Scientist: The target is a glyoxalase-like domain-containing protein: MPPRSARWVAHVPFTAADLPAARHFAGTLARSLGFLAEVDPGETTVSAEDAQGVRHRVFCDRRLAGGHRCARRVDHPGPCTAEVAG

The starting antibody Fv is: VH: QVQLVESGGGVVQPGRSLRLSCAASGFTFSDYHMHWVRQAPGKGLEWVAVISFAGIITYYADSVKGRFTISRDNSKNTLYLQMNSLRAEDTAVYYCARDPGNIRGSAYGFGIWGQGTMVTVSS VL: DIQMTQSPSTLSASVGDRVTITCRASQSIGDALAWYQQKPGKAPKLLIYKASNLESGVPLRFSGSGSGTEFTLTISSLQPDDFATYYCQQRRFPLTFGQGTKVEIK

Here is the predicted structure of the unmutated complex.
């Protein structure tokens, strides 16, 4: 039986010039933590600090075969893949 | 083909230093977190350290913290382990291993390993 | 840190036997467990990831089960190629391995 750990979200304020830059920073940060079993980088979103109800996805995260998820950035061209891409 | 090749092992006296290298080919090295894992002769596997894909985050086993430094040069597709203040208990085959690197952290184990390089620390 | 206790340490078996190896984690790790096979002089080979998923190219006679603190690797019908040492690895940090189970010819 997997433990019924509640899911939590840490809110990490940061600065960036615009939404593309914010997505880039958040993606790098989330992937850098991806070796931790507790972290789900693929569900990462960014919001303006004063508009946190609007959550911008960073990764595609579409379900794939074998329990894998698409590791590509949101709105990527071409097919989904679970292999990491920059 | 995906390949990792370790080098730099050898025989050294206690208290001395060695630097291991792991050369990567056949994949985009800068996209993957990388690990060192060691195995003392006749013993089990011990995880040593990790460095994140961009090199920003490192984490060490308690047994090597403060003595070993993991680093990478993404322009050379090379992972390093600087081993200082070596002790007899550091004697092992040292493997580099590619982290699965997916956005689900725990989705895979280590699927890609090097062949290992032997480090012997003895008087 | 999370300790992984693997049993048995050594197992003697014949070709065709059903082999079961267990790992116990000192605290819950969910499904964050991998199994490896290692032959002398070689690097470990990944068999099972996320407790129960078979790595590509691994024979179907291998299977993994369990979650939380108790995990099992099963070889349904042991083959000559399966005489090796098997390790579990929990994937929460710091990463730790079980001490290994050597499967020997009887």

Where do they meet?

Colleague: Numbering each chain sequentially, heavy CDR-H1 and CDR-H2 and light CDR-L3 surround target R31 through E38, especially F35. Heavy CDR-H3 reaches target D40, F59 and H68. All structures and shifts in binding here are computed, not measured.

Scientist: What does the first step, heavy Y59F, do?

Colleague: This CDR-H2 tyrosine has no lasting target contact, and predicted affinity stays about level. Phenylalanine finds no partner either, so the hydroxyl seems unimportant here. Tyrosine stays.

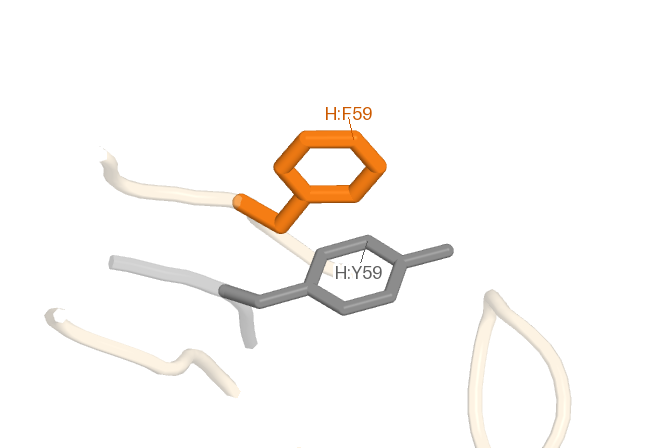
Heavy Y59F has no target residue near enough to draw; close-ups show old side chains gray, new ones orange and target residues blue. Only one of the repeated predictions is pictured each time, with dashes for its possible hydrogen bonds; the description keeps to bonds found in a majority of the models.

Scientist: And heavy H33N/light R92V?

Colleague: Heavy H33 hydrogen-bonds to target R31's backbone and rests against S32 and F35, while light R92 forms a salt bridge with target E38. The pair is computed to be unfavorable and is dropped. The variant cannot be placed reliably, and either loss could be responsible.

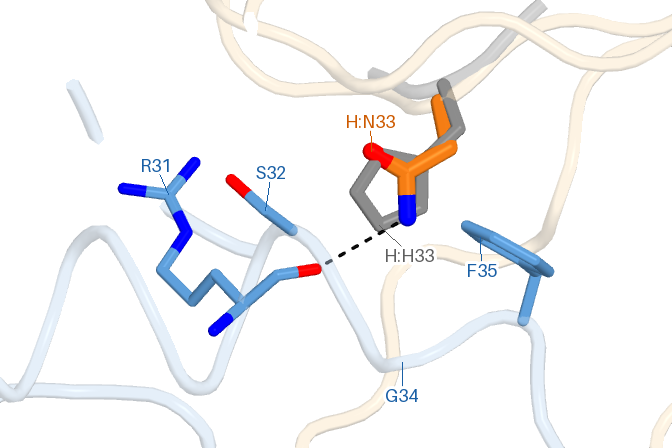
Heavy H33N is shown with target R31, S32, G34 and F35.

Scientist: What about light R91V, in CDR-L3?

Colleague: The arginine only grazes target F35 and A37. Predicted affinity hardly moves, so it stays. Valine just brushes A37, suggesting a peripheral position, and hydrogen bonds gained elsewhere bring no evident benefit.

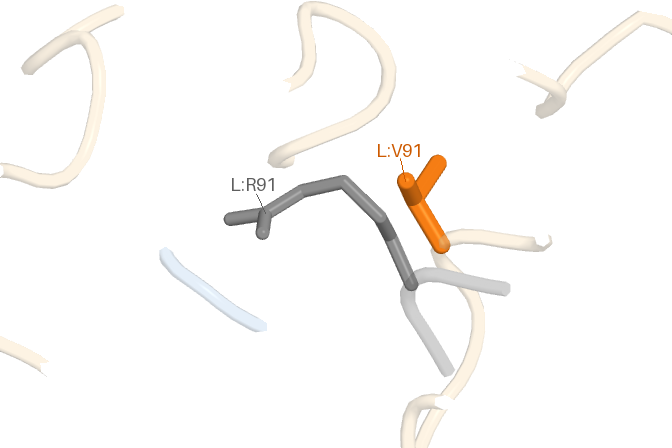
Light R91V is shown with no target residue in drawing range.

Scientist: Heavy A54L?

Colleague: This CDR-H2 alanine makes no consistent contact. Predicted affinity rises, making this the working design. Leucine lightly touches target T28, perhaps covering the edge of that helix, though so faint a contact explains little.

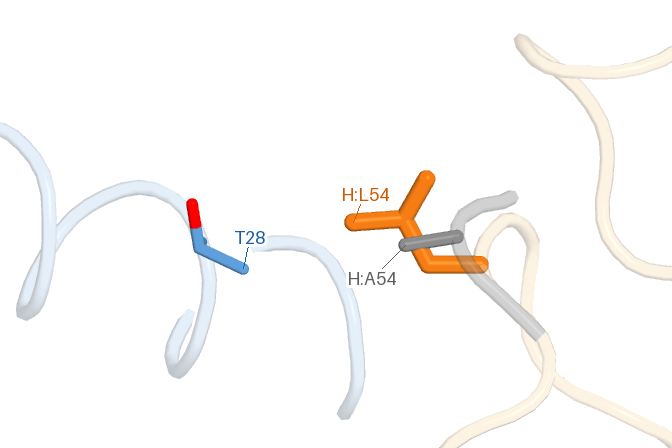
Heavy A54L appears beside target T28.

Scientist: How does heavy S52K/light F93Y fare?

Colleague: Heavy S52 lies against target S32 and F35, and light F93 against target F35 and L36. The variant is expected to be a much weaker binder and is discarded. Its placement is uncertain. A long, charged lysine or an added hydroxyl might disturb this hydrophobic patch, but their effects cannot be separated.

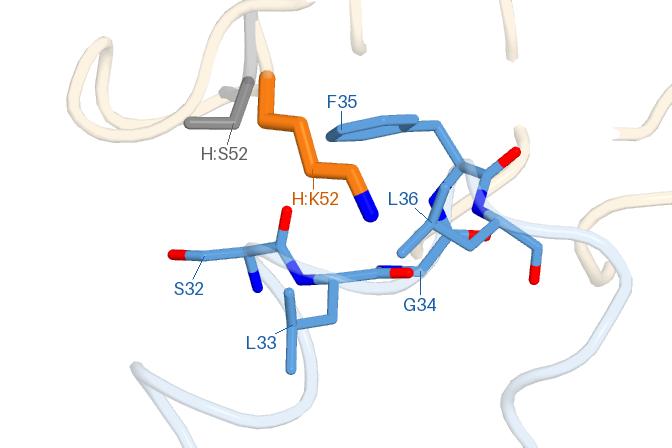
Heavy S52K is overlaid on the earlier pose, with target S32 through L36.

Scientist: And light A32F, in CDR-L1?

Colleague: Alanine scarcely reaches target A37. The change is computed to be favorable and joins the working design. The ring sits against A37, plausibly filling spare space with nonpolar surface. Elsewhere, heavy G101 and N102 gain hydrogen bonds to the backbones of target V84 and A82, while heavy I103 loses its bond to target G42.

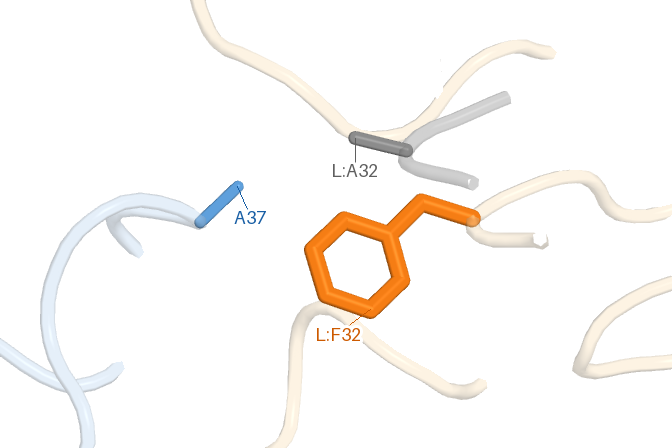
Light A32F appears with target A37.

Scientist: What happens with heavy R104I, in CDR-H3?

Colleague: The arginine pairs with target D40 and hydrogen-bonds to A37's backbone. Predicted affinity falls, so arginine stays. Isoleucine holds no stable contact, probably because it offers neither the charge nor the hydrogen-bond donors this acidic spot suits.

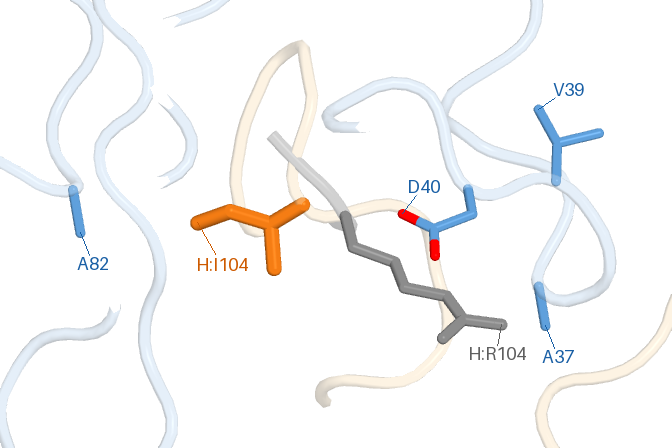
Heavy R104I is shown with target A37, V39, D40 and A82.

Scientist: Heavy S106A, in the same loop?

Colleague: Serine rests on target A37. Predicted affinity is essentially unchanged, and serine is retained. Alanine touches target F35 and A37 and forms a backbone hydrogen bond with G34, which needs no particular side chain. Either small residue seems to fit.

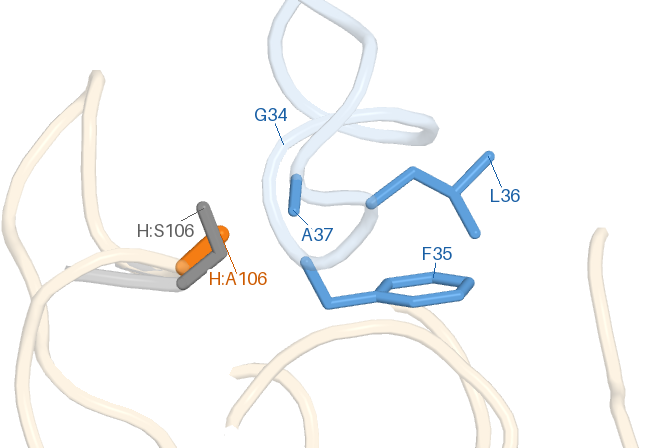
Heavy S106A is shown with target G34 through A37.

Scientist: What about heavy N102R/light F93V?

Colleague: Heavy N102 hydrogen-bonds to target A82's backbone, and light F93 touches target F35 and L36. Predicted affinity increases greatly, and both changes enter the working design. Arginine lies against A82, and the smaller valine keeps both hydrophobic contacts. Heavy Y59 now reaches target F35, and heavy I103 reaches target R31 and V84. The interface may settle more snugly, but neither change can take the credit alone.

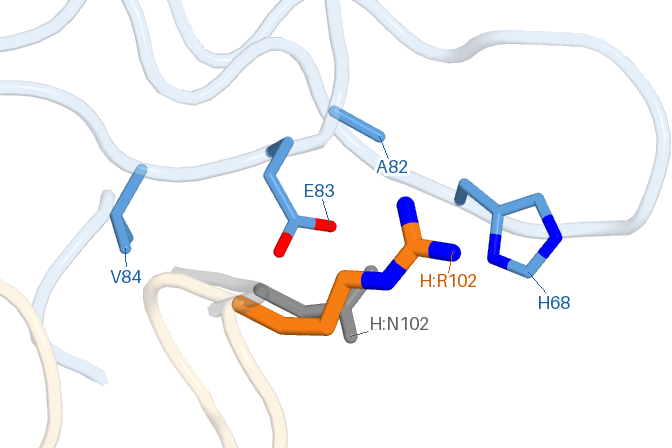
Heavy N102R is shown with target H68, A82, E83 and V84.

Scientist: And light Y49S, in the framework?

Colleague: The tyrosine leans on target H68. Predicted affinity decreases sharply, so tyrosine remains. Serine loses that contact, the binder shifts, and heavy G101 and R102 lose their contacts with target V84 and A82. The ring probably helps brace the binder's orientation.

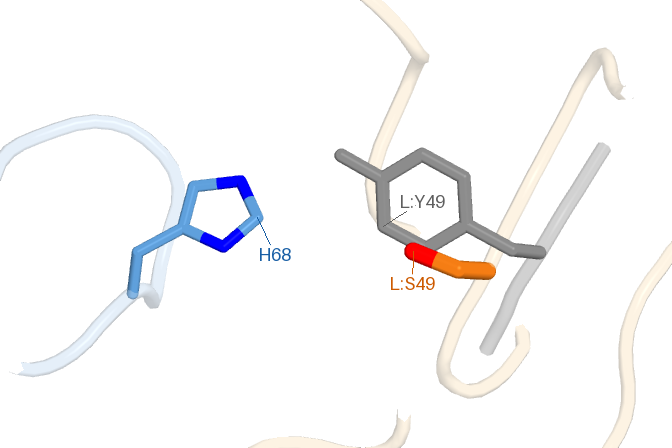
Light Y49S appears beside target H68.

Scientist: How about heavy D99Y?

Colleague: This CDR-H3 aspartate only skims target F35. The variant is expected to be a weaker binder and is set aside. Tyrosine contacts F35 and hydrogen-bonds to target G34's backbone, but heavy R104 trades its bonds to the target A37 and V39 backbones for salt bridges with E43 and D61, near the like-charged R69. That rearrangement may outweigh the local gain.

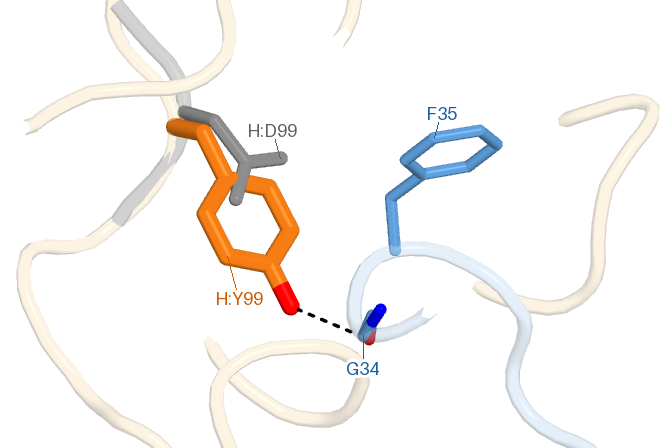
Heavy D99Y is shown with target G34 and F35.

Scientist: What does heavy R104D/S106Q do?

Colleague: In the working design, heavy R104 engages target D40, P41 and the A37 and V39 backbones, while heavy S106 meets target G34, F35 and A37. This step is computed to be strongly unfavorable and is not kept. The pose moves, taking both new residues to target H68. Aspartate may be repelled by D40, and glutamine may be too bulky, but neither effect is isolated.

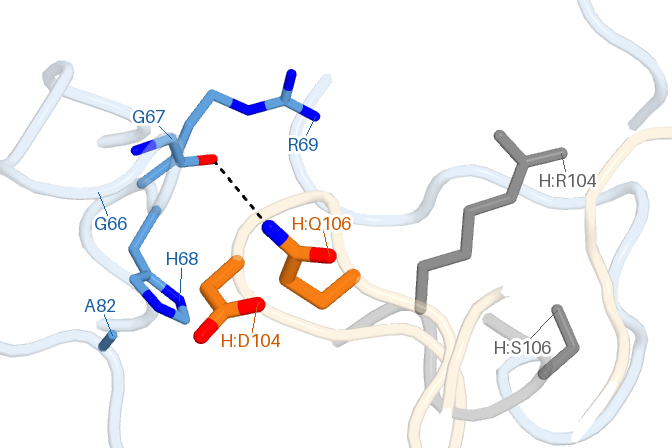
Heavy R104D/S106Q is shown with target G66 through R69 and A82, the old binder overlaid on the new pose.

Scientist: And heavy H33K, in CDR-H1?

Colleague: The histidine still bonds to target R31's backbone and touches S32 and F35. Predicted affinity falls steeply, so histidine stays. No dependable arrangement emerges to explain why. Together with the earlier paired asparagine change, this suggests that a compact ring able to hydrogen-bond suits the spot.

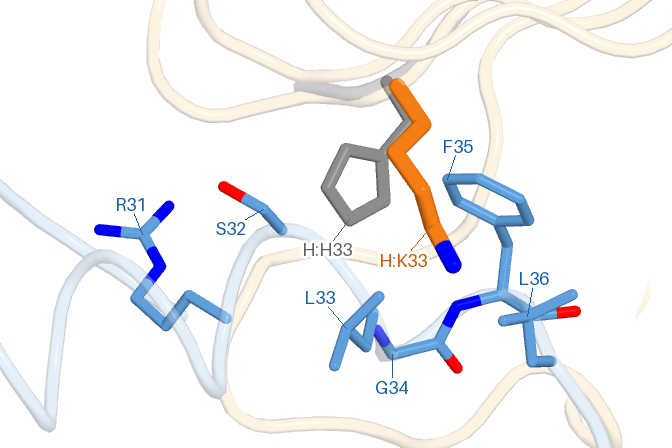
Heavy H33K is overlaid on the earlier pose, with target R31 through L36.

Scientist: Heavy I103D?

Colleague: The isoleucine nestles among target R31, P41, F59, A71 and V84. A far weaker binder is expected, and the change is rejected. Aspartate only brushes target P41, G42 and R69, and neighboring loop contacts disappear. Burying a charge in that largely nonpolar pocket is probably costly.

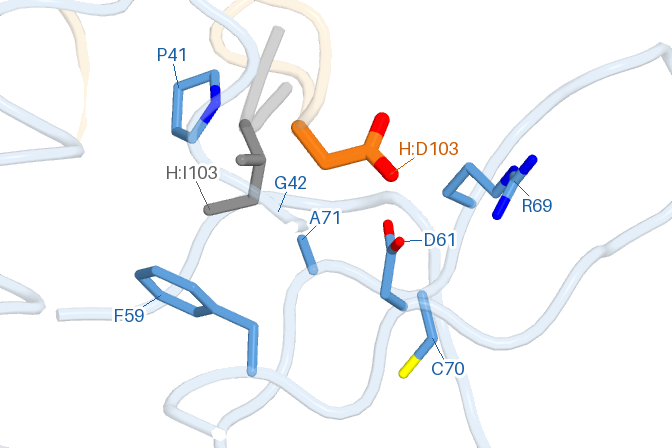
Heavy I103D is shown with target residues including P41, G42, F59, R69 and A71.

Scientist: What about heavy R102H?

Colleague: The arginine lies against target A82. Predicted affinity decreases greatly, so it is retained. Histidine makes only glancing contact with target R31 and E83, and heavy D31 and Y32 lose hydrogen bonds to the target. Arginine's reach or charge apparently matters, though this does not show how much it contributed when it replaced asparagine.

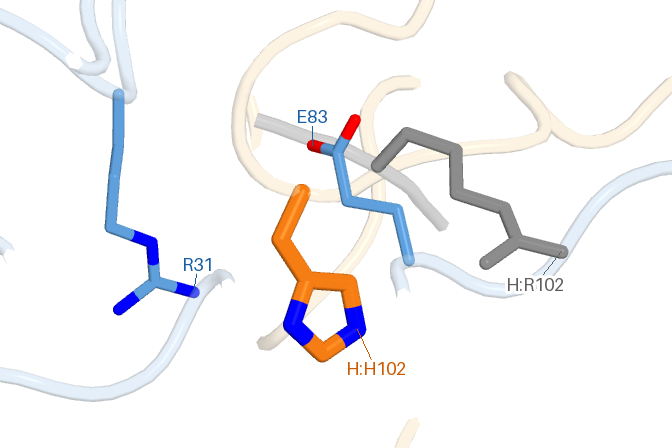
Heavy R102H is shown with target R31 and E83, the old binder overlaid on the new pose.

Scientist: Which design comes out best overall?

Colleague: The one with heavy A54L/N102R and light A32F/F93V, whose interface is confidently modelled and whose predicted affinity is far above the start's: VH: QVQLVESGGGVVQPGRSLRLSCAASGFTFSDYHMHWVRQAPGKGLEWVAVISFLGIITYYADSVKGRFTISRDNSKNTLYLQMNSLRAEDTAVYYCARDPGRIRGSAYGFGIWGQGTMVTVSS VL: DIQMTQSPSTLSASVGDRVTITCRASQSIGDFLAWYQQKPGKAPKLLIYKASNLESGVPLRFSGSGSGTEFTLTISSLQPDDFATYYCQQRRVPLTFGQGTKVEIK

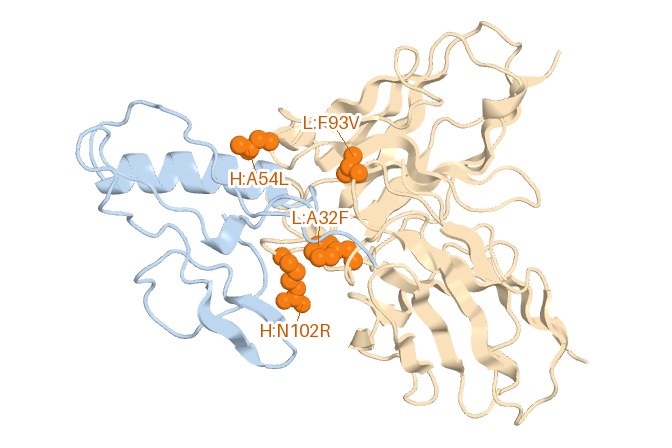
The whole final complex shows the target pale blue, the binder pale orange and the changed side chains as orange spheres.

Scientist: So what does this target want from a binder?

Colleague: The predictions favor enclosing target F35 with heavy H33, V50, I57 and Y59 and light V93, with small residues nearby at heavy 52 and 106. In heavy CDR-H3, they favor arginine at 102, a hydrophobic side chain at 103, and arginine at 104 facing target D40. Aromatic rings suit light 32 and 49, against target A37 and H68, and leucine suits heavy 54. The favored design also keeps light R92 paired with target E38. The predictions argue against lysine at heavy 33, aspartate at heavy 103, removing the positive charge at heavy 104, shrinking light 49 to serine, and tyrosine at heavy 99, where added contacts come with a rearranged loop.